Q: The target is a bacterial glutaredoxin: MSSVPVLMYSTPSCPYCRMAESLLRSKGVTPEQIRIDRDPQQRQVMTTRSHGRHTVPQIFIGEQHVGGYDDLAALDKKGLLDGLLRGKS

The starting binder is an antibody Fv: VH: EVQLVQSGAEVKKPGESLRISCKGSGYNFTGRPLEWVRQMPGKGLEWMGDIRILLDKATYSPSFQGHVTISADKSISTAYLQWSSLKASDTAMYYCARDLFRGNQLKNYWGQGTLVTVSS VL: DIVMTQTPLSLPVTPGEPASISCKSSQSLVDDEFNVNLLTWYLQKPGQSPQLLIYWASTRASGVPDRFSGSGSGTDFTLKISRVEAEDVGVYYCQNRYYGQFTFGQGTKLEIK

Predicted starting complex, target first:
């Protein structure tokens, strides 16, 4: 079944990025990752798309900005994550 | 087309409550935070705070923390700014605003403003 | 709270002349390693809502004439208008977009003299 694209901004040594990836994989989703370590353009884009948030991870499901790992986990706890991953919001 | 349409002007007395609204259309309403900005008569712009609508989570400038409430009803694509007890110093123009980053370009949208007059 | 300080606060200009507005932040708007500057400029024309002019310190928003330019990094930023036109009157604001409290400068009122 097709799912909504999932994008995560990350760095190689990011524990919360690994936790976010693990959560998404538990839902059958492998996020596309954009590395921002030493890439000013991607960091600038991430921070702009994330409403001034400049830390990793930053997670997008389609056009929906979710936030970081804590935000992703909160959505899952509220039972809202599965719907977003399938394109329901 | 993206639009933010605000509720009409208000004339109130000190101590009264008020809720003003900002209705968004032409985009995914929950996809980005919605911001509120105050402009007192003859003064500059002041960022009041925003709301992350999907998570129902508001963030406030320290100057406004505890003085206003920012909320939203995603079922009708509407954000709110609310006072439980207005003061004369709340007399101002209030704008809602949001951005959209798409195609490596930033666009920025503002409501038309809501004039709130609080007079004794 | 981050403070954005604009100078001058009032800027009378003869049409066709250049104009320059300074904005200083109390904290760097970027990590120096990455040279990323989330500083935004707006114009509020008389009786209108603000409109976006410049973002990322130097990138013109769509539809903004090329007589507007932005520069600067870290804490010191400048908006320049190469040749002021009558339609440029209004109040110019800088705004921090890097920290989660998006503080505006006080505004610079540009007037034709």
């Amino acid at each position: 079944m097709s799912s909504v694209p999932v994008l995560m901004y990350s760095t190689p040594s990011c524990p919360y990025c690994r936790m976010a990836e693990s959560l998404l994989r538990s839902k059958g989703v492998t996020p596309e990752q954009i590395r921002i370590d030493r890439d000013p353009q991607q960091r600038q884009v991430m921070t702009t798309r994330s409403h001034g948030r400049h830390t990793v991870p930053q997670i997008f499901i389609g056009e929906q900005h979710v936030g970081g790992y804590d935000d992703l986990a909160a959505l899952d706890k509220k039972g809202l994550l599965d719907g977003l991953l399938r394109g329901k919001s | 087309e993206v639009q933010l349409v605000q509720s009409g002007a208000e004339v109130k007395k000190p101590g009264e409550s008020l809720r003003i609204s900002c209705k968004g259309s032409g985009y995914n309403f929950t996809g980005r935070p919605l911001e509120w900005v105050r402009q007192m008569p003859g003064k500059g712009l002041e960022w009041m705070g925003d709301i992350r609508i999907l998570l129902d989570k508001a963030t406030y400038s320290p100057s406004f923390q505890g003085h206003v409430t920012i909320s939203a009803d995603k079922s009708i694509s509407t954000a709110y700014l609310q006072w439980s007890s207005l003061k004369a110093s709340d007399t101002a123009m209030y704008y809602c605003a949001r951005d959209l980053f798409r195609g490596n370009q930033l666009k920025n949208y503002w409501g038309q403003g809501t004039l709130v007059t609080v007079s004794s | 709270d981050i403070v954005m300080t604009q100078t001058p606060l009032s800027l009378p200009v003869t049409p066709g002349e250049p104009a320059s507005i300074s904005c200083k932040s109390s904290q760097s708007l970027v990590d120096d390693e990455f040279n990323v500057n989330l500083l935004t400029w707006y114009l509020q024309k008389p009786g209108q809502s603000p409109q976006l002019l410049i973002y990322w310190a130097s990138t013109r928003a769509s539809g903004v004439p090329d007589r507007f330019s932005g520069s600067g990094s870290g804490t010191d930023f400048t908006l320049k208008i190469s040749r002021v036109e009558a339609e440029d009157v209004g109040v110019y604001y800088c705004q921090n977009r890097y920290y989660g409290q998006f503080t505006f400068g006080q505004g610079t009122k540009l007037e034709i003299k």

Where do they meet?

A: The site includes a helical stretch around R43 to R49, the loop from H51 to H54, E63 and the following strand, and helix residues D71 and L75. Binder residues carry VH or VL, numbered sequentially along each chain; all others are the target's. Every structure and outcome here is computed, not measured.

Q: Each trial is compared with the working design, the best so far. Would VH L54→F, VH F101→I and VL F34→S together tighten or loosen the predicted grip?

A: Loosen it greatly, leaving no reliable placement. Originally VH L54 lies against Q64 and L75, VH F101 against V45, T48 and R49, and VL F34 against P40 and R43. With all these changed at once, none can be singled out.

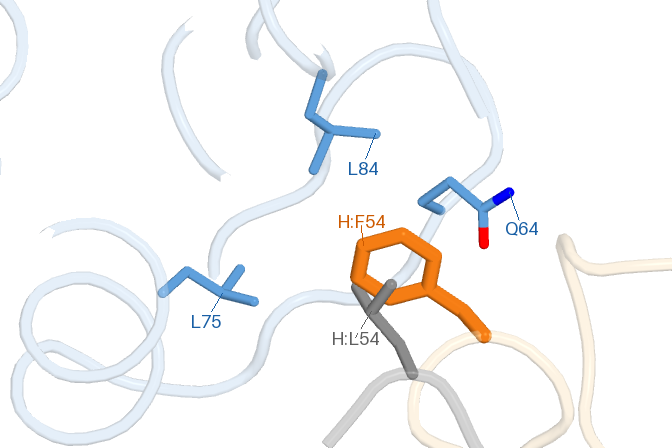
VH L54→F near Q64, L75 and L84, with the old side chain gray, the new one orange and target residues blue. Here and below, any dashes link polar atoms that lie close in one sampled model; the description keeps to bonds found in a majority of the models.

Q: With VH D99→S, would you expect a stronger or weaker binder?

A: Much weaker, with no dependable pose predicted. The aspartate only grazes H51, which hardly explains the loss. Its charge may help organize the loop or its surroundings.

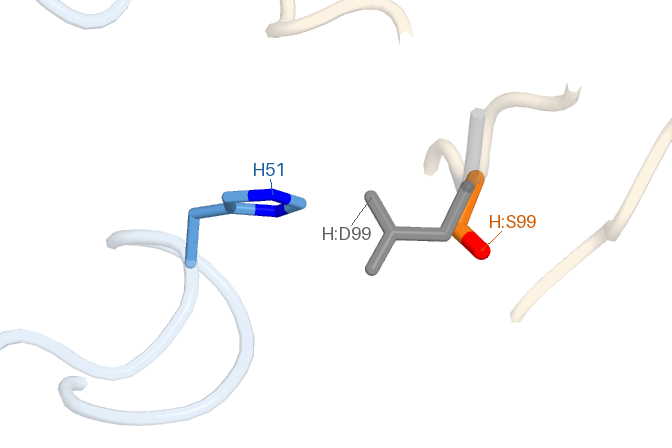
VH D99→S beside H51.

Q: Estimate whether VL F34→W improves, impairs or maintains binding.

A: Likely maintains. Phenylalanine contacts P40 and R43, while tryptophan keeps only R43. The larger ring seems tolerated but brings no advantage, so the working design is unchanged.

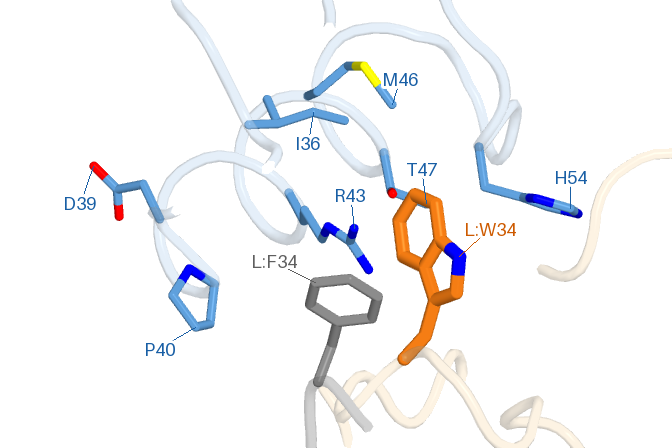
VL F34→W near P40, R43 and H54.

Q: In what direction, if any, would VH G31→A, VH E35→I and VL Y98→L move predicted binding?

A: Sharply downward, and the pose becomes uncertain. Beforehand, VH G31 hydrogen-bonds to H65 backbone to backbone, VH E35 rests against H51, and VL Y98 against H54. Any of the mutations could be responsible.

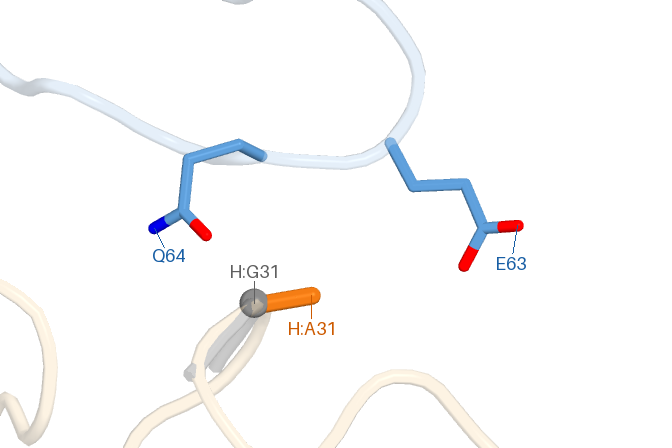
VH G31→A near E63 and Q64.

Q: Would VH N28→L tighten or loosen the grip?

A: Tighten it, in the prediction. Asparagine only brushes Q64, whereas leucine settles against both E63 and Q64. Those polar residues have carbon-rich stems, which probably offer leucine a surface to cover. The mutation joins the working design.

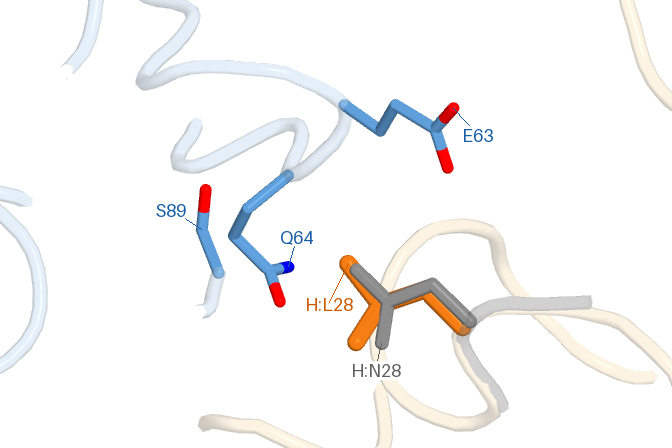
VH N28→L near E63, Q64 and S89.

Q: Would VL F34→Y make a stronger or weaker binder?

A: Stronger, as modelled, and it is carried forward. In the working design, phenylalanine now meets R43 and H54. Tyrosine gives up H54 but stays against R43 and adds a hydrogen bond to it. Since tryptophan brought no gain, the hydroxyl may matter more than ring size.

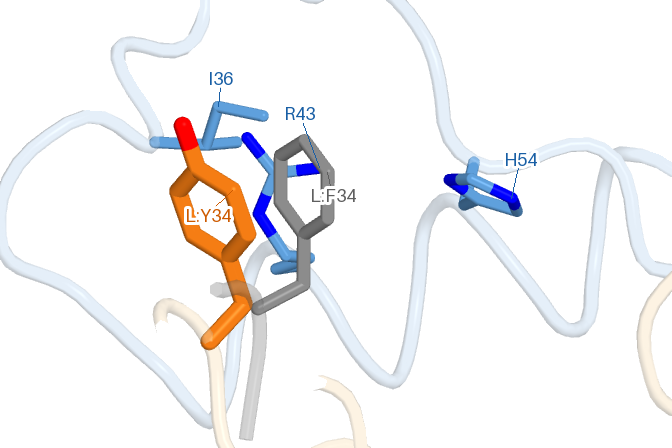
VL F34→Y near I36, R43 and H54.

Q: What is your estimate for VL G100→I?

A: It likely impairs binding. Glycine has no lasting contact with the target, and isoleucine only skims H51 and G52. A bulky, branched residue may strain this loop while gaining little in return.

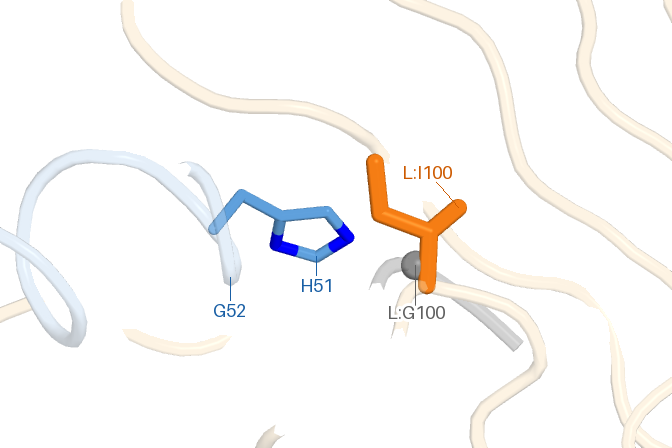
VL G100→I near H51 and G52.

Q: Which way, if any, would VL L38→M move binding?

A: It is predicted to stay put. Leucine contacts T47, and the longer, more flexible methionine reaches T48 too. The wider contact brings no clear benefit, so leucine remains.

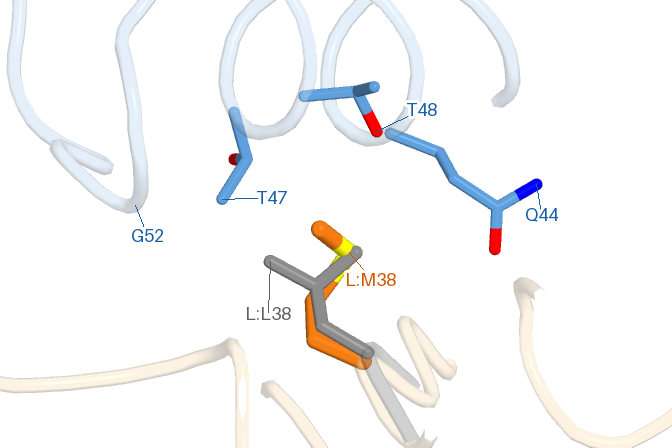
VL L38→M near Q44, T47 and T48.

Q: Would VH E35→V tighten or loosen the expected grip?

A: Loosen it considerably. Glutamate sits against H51, which the shorter valine scarcely reaches, and VL V36 also loses contact with R43. The histidine may need a long, polar neighbor here. That would also fit the earlier trial containing isoleucine, though other mutations came with it.

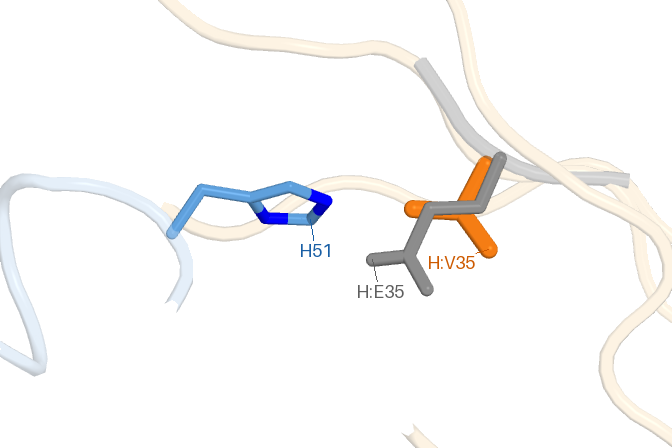
VH E35→V beside H51.

Q: Is the binder stronger or weaker with VH G31→P?

A: Far weaker by prediction, with no trustworthy arrangement of the complex. Glycine's backbone pairs with that of H65. Proline has no amide hydrogen and restricts the backbone, so it could disrupt that pairing. The earlier trial containing alanine is also consistent with a need for glycine.

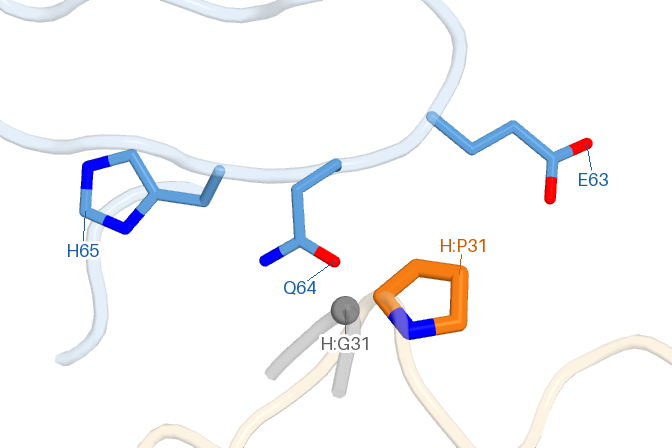
VH G31→P near E63, Q64 and H65.

Q: Does VH L54→D improve, impair or maintain binding?

A: It likely impairs it severely, and the binder finds no convincing position. Leucine lies against Q64 and L75. Aspartate would bring a charge to this partly greasy patch, probably at a high cost in lost hydration.

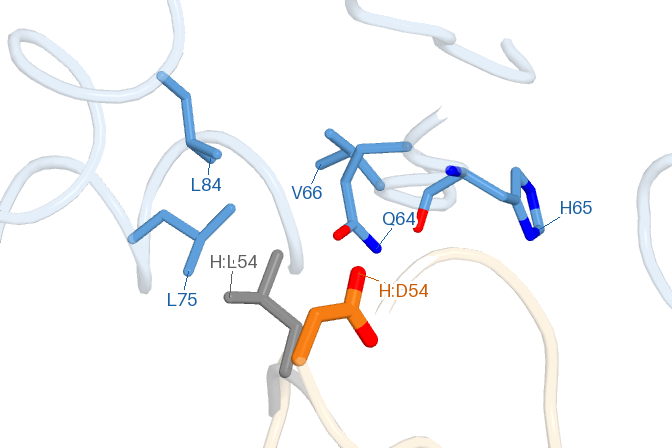
VH L54→D laid onto the earlier design's pose, near Q64, V66, L75 and L84.

Q: Where would VH N108→I, VL N37→T and VL L38→M together move binding?

A: Upward, the prediction says, and all are kept. VL 37 goes from grazing Q44 to a backbone hydrogen bond with it, and VL M38 again spans T47 and T48. VH 108 has no persistent target contact either way. Elsewhere, VH D99 gains a hydrogen bond to H51. Methionine alone made no clear difference, so the gain presumably needs one or both of the other mutations.

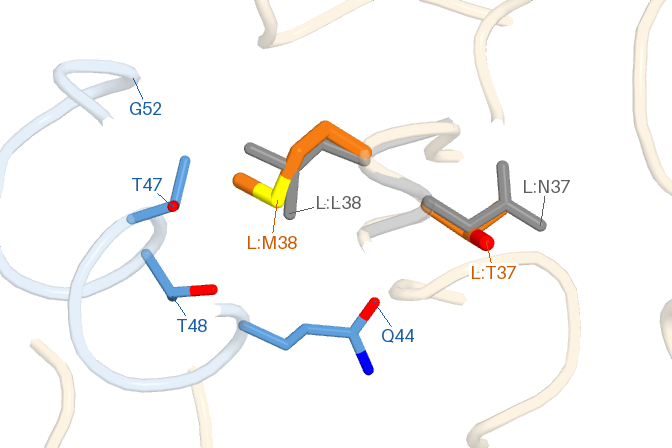
VL L38→M and VL N37→T near Q44, T47 and T48.

Q: Would VH P33→A tighten or loosen the grip?

A: Neither, likely. Both residues nestle against H51, suggesting that the proline ring is dispensable. A backbone hydrogen bond to Q64 shifts from VH T30 to VH G31, VH L54 reaches V66, and VL Y99 hydrogen-bonds to R53. The changes give no net gain, and proline stays.

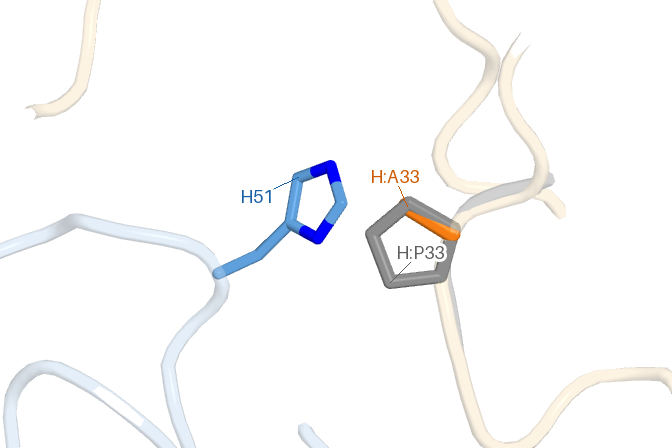
VH P33→A beside H51.

Q: With VH L55→K, VH L106→E and VL Y34→E, is the predicted binder stronger or weaker?

A: Much weaker. VH L55 touches D71 and L75; lysine forms a salt bridge with D71 and a hydrogen bond to the V66 backbone, but leaves L75 and approaches the positive R53. Meanwhile, VH K57 loses its bridge to D71 and VH R52 its bond to V66, so the lysine may simply displace existing partners. VH 106 still contacts T48, while VL E34 leaves R43 and just brushes P40. The loss cannot be pinned on one mutation.

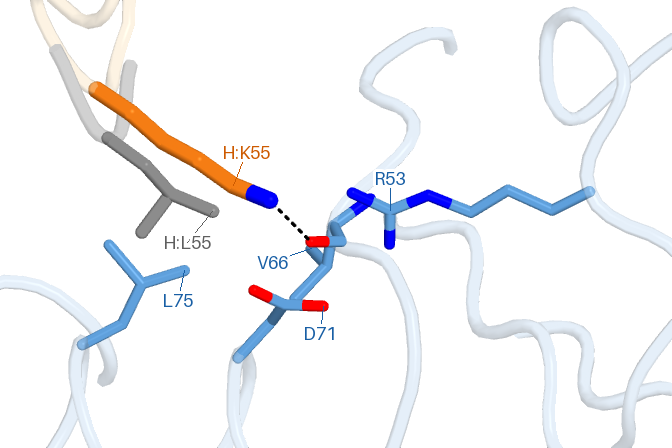
VH L55→K near R53, V66, D71 and L75.

Q: What would you estimate for VH R52→K?

A: It likely impairs binding. Despite the nearby like charge of R53, arginine bridges to D71 and hydrogen-bonds to the V66 backbone. Lysine holds no stable target contact. Arginine's reach and broad guanidinium group seem to matter beyond charge alone.

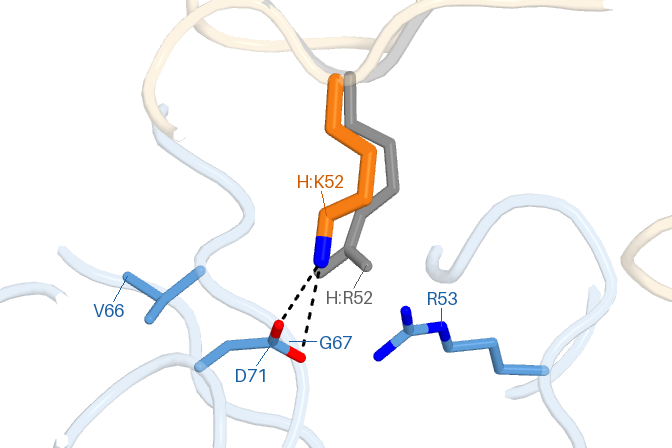
VH R52→K near R53, V66, G67 and D71.

Q: Which design comes out best overall?

A: The one carrying VH N28→L, VH N108→I, VL F34→Y, VL N37→T and VL L38→M. It is predicted to bind far better than the start, with a confidently modelled interface.

Its sequence is: VH: EVQLVQSGAEVKKPGESLRISCKGSGYLFTGRPLEWVRQMPGKGLEWMGDIRILLDKATYSPSFQGHVTISADKSISTAYLQWSSLKASDTAMYYCARDLFRGNQLKIYWGQGTLVTVSS VL: DIVMTQTPLSLPVTPGEPASISCKSSQSLVDDEYNVTMLTWYLQKPGQSPQLLIYWASTRASGVPDRFSGSGSGTDFTLKISRVEAEDVGVYYCQNRYYGQFTFGQGTKLEIK

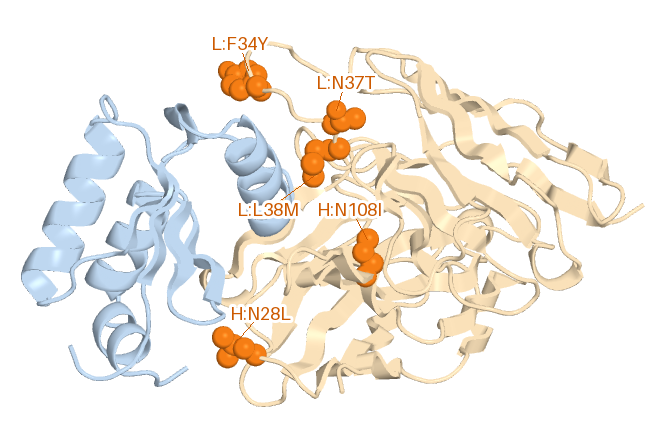
The final complex, with the target pale blue, the binder pale orange and side chains that differ from the start as orange spheres.

Q: What does this target want from a binder?

A: Around H51, the predictions favor keeping acidic VH E35 and VH D99, alongside VH D50, with proline or alanine at VH 33. Along E63 to H65, they favor leucine at VH 28 and glycine at VH 31 for backbone pairing. Near D71 and L75, they favor arginine at VH 52 and leucine at VH 54; VH L55 and VH K57 also make contact there.

Against R43, tyrosine is the preferred residue at VL 34, although its hydrogen bond is absent from the final model. The rest of that helix meets VL T37, VL M38, VL W56 and VH F101, whose individual contributions remain unsettled.

The predictions argue against trading the acids near H51 for small neutral residues, and against proline at VH 31, aspartate at VH 54, lysine at VH 52 or isoleucine at VL 100.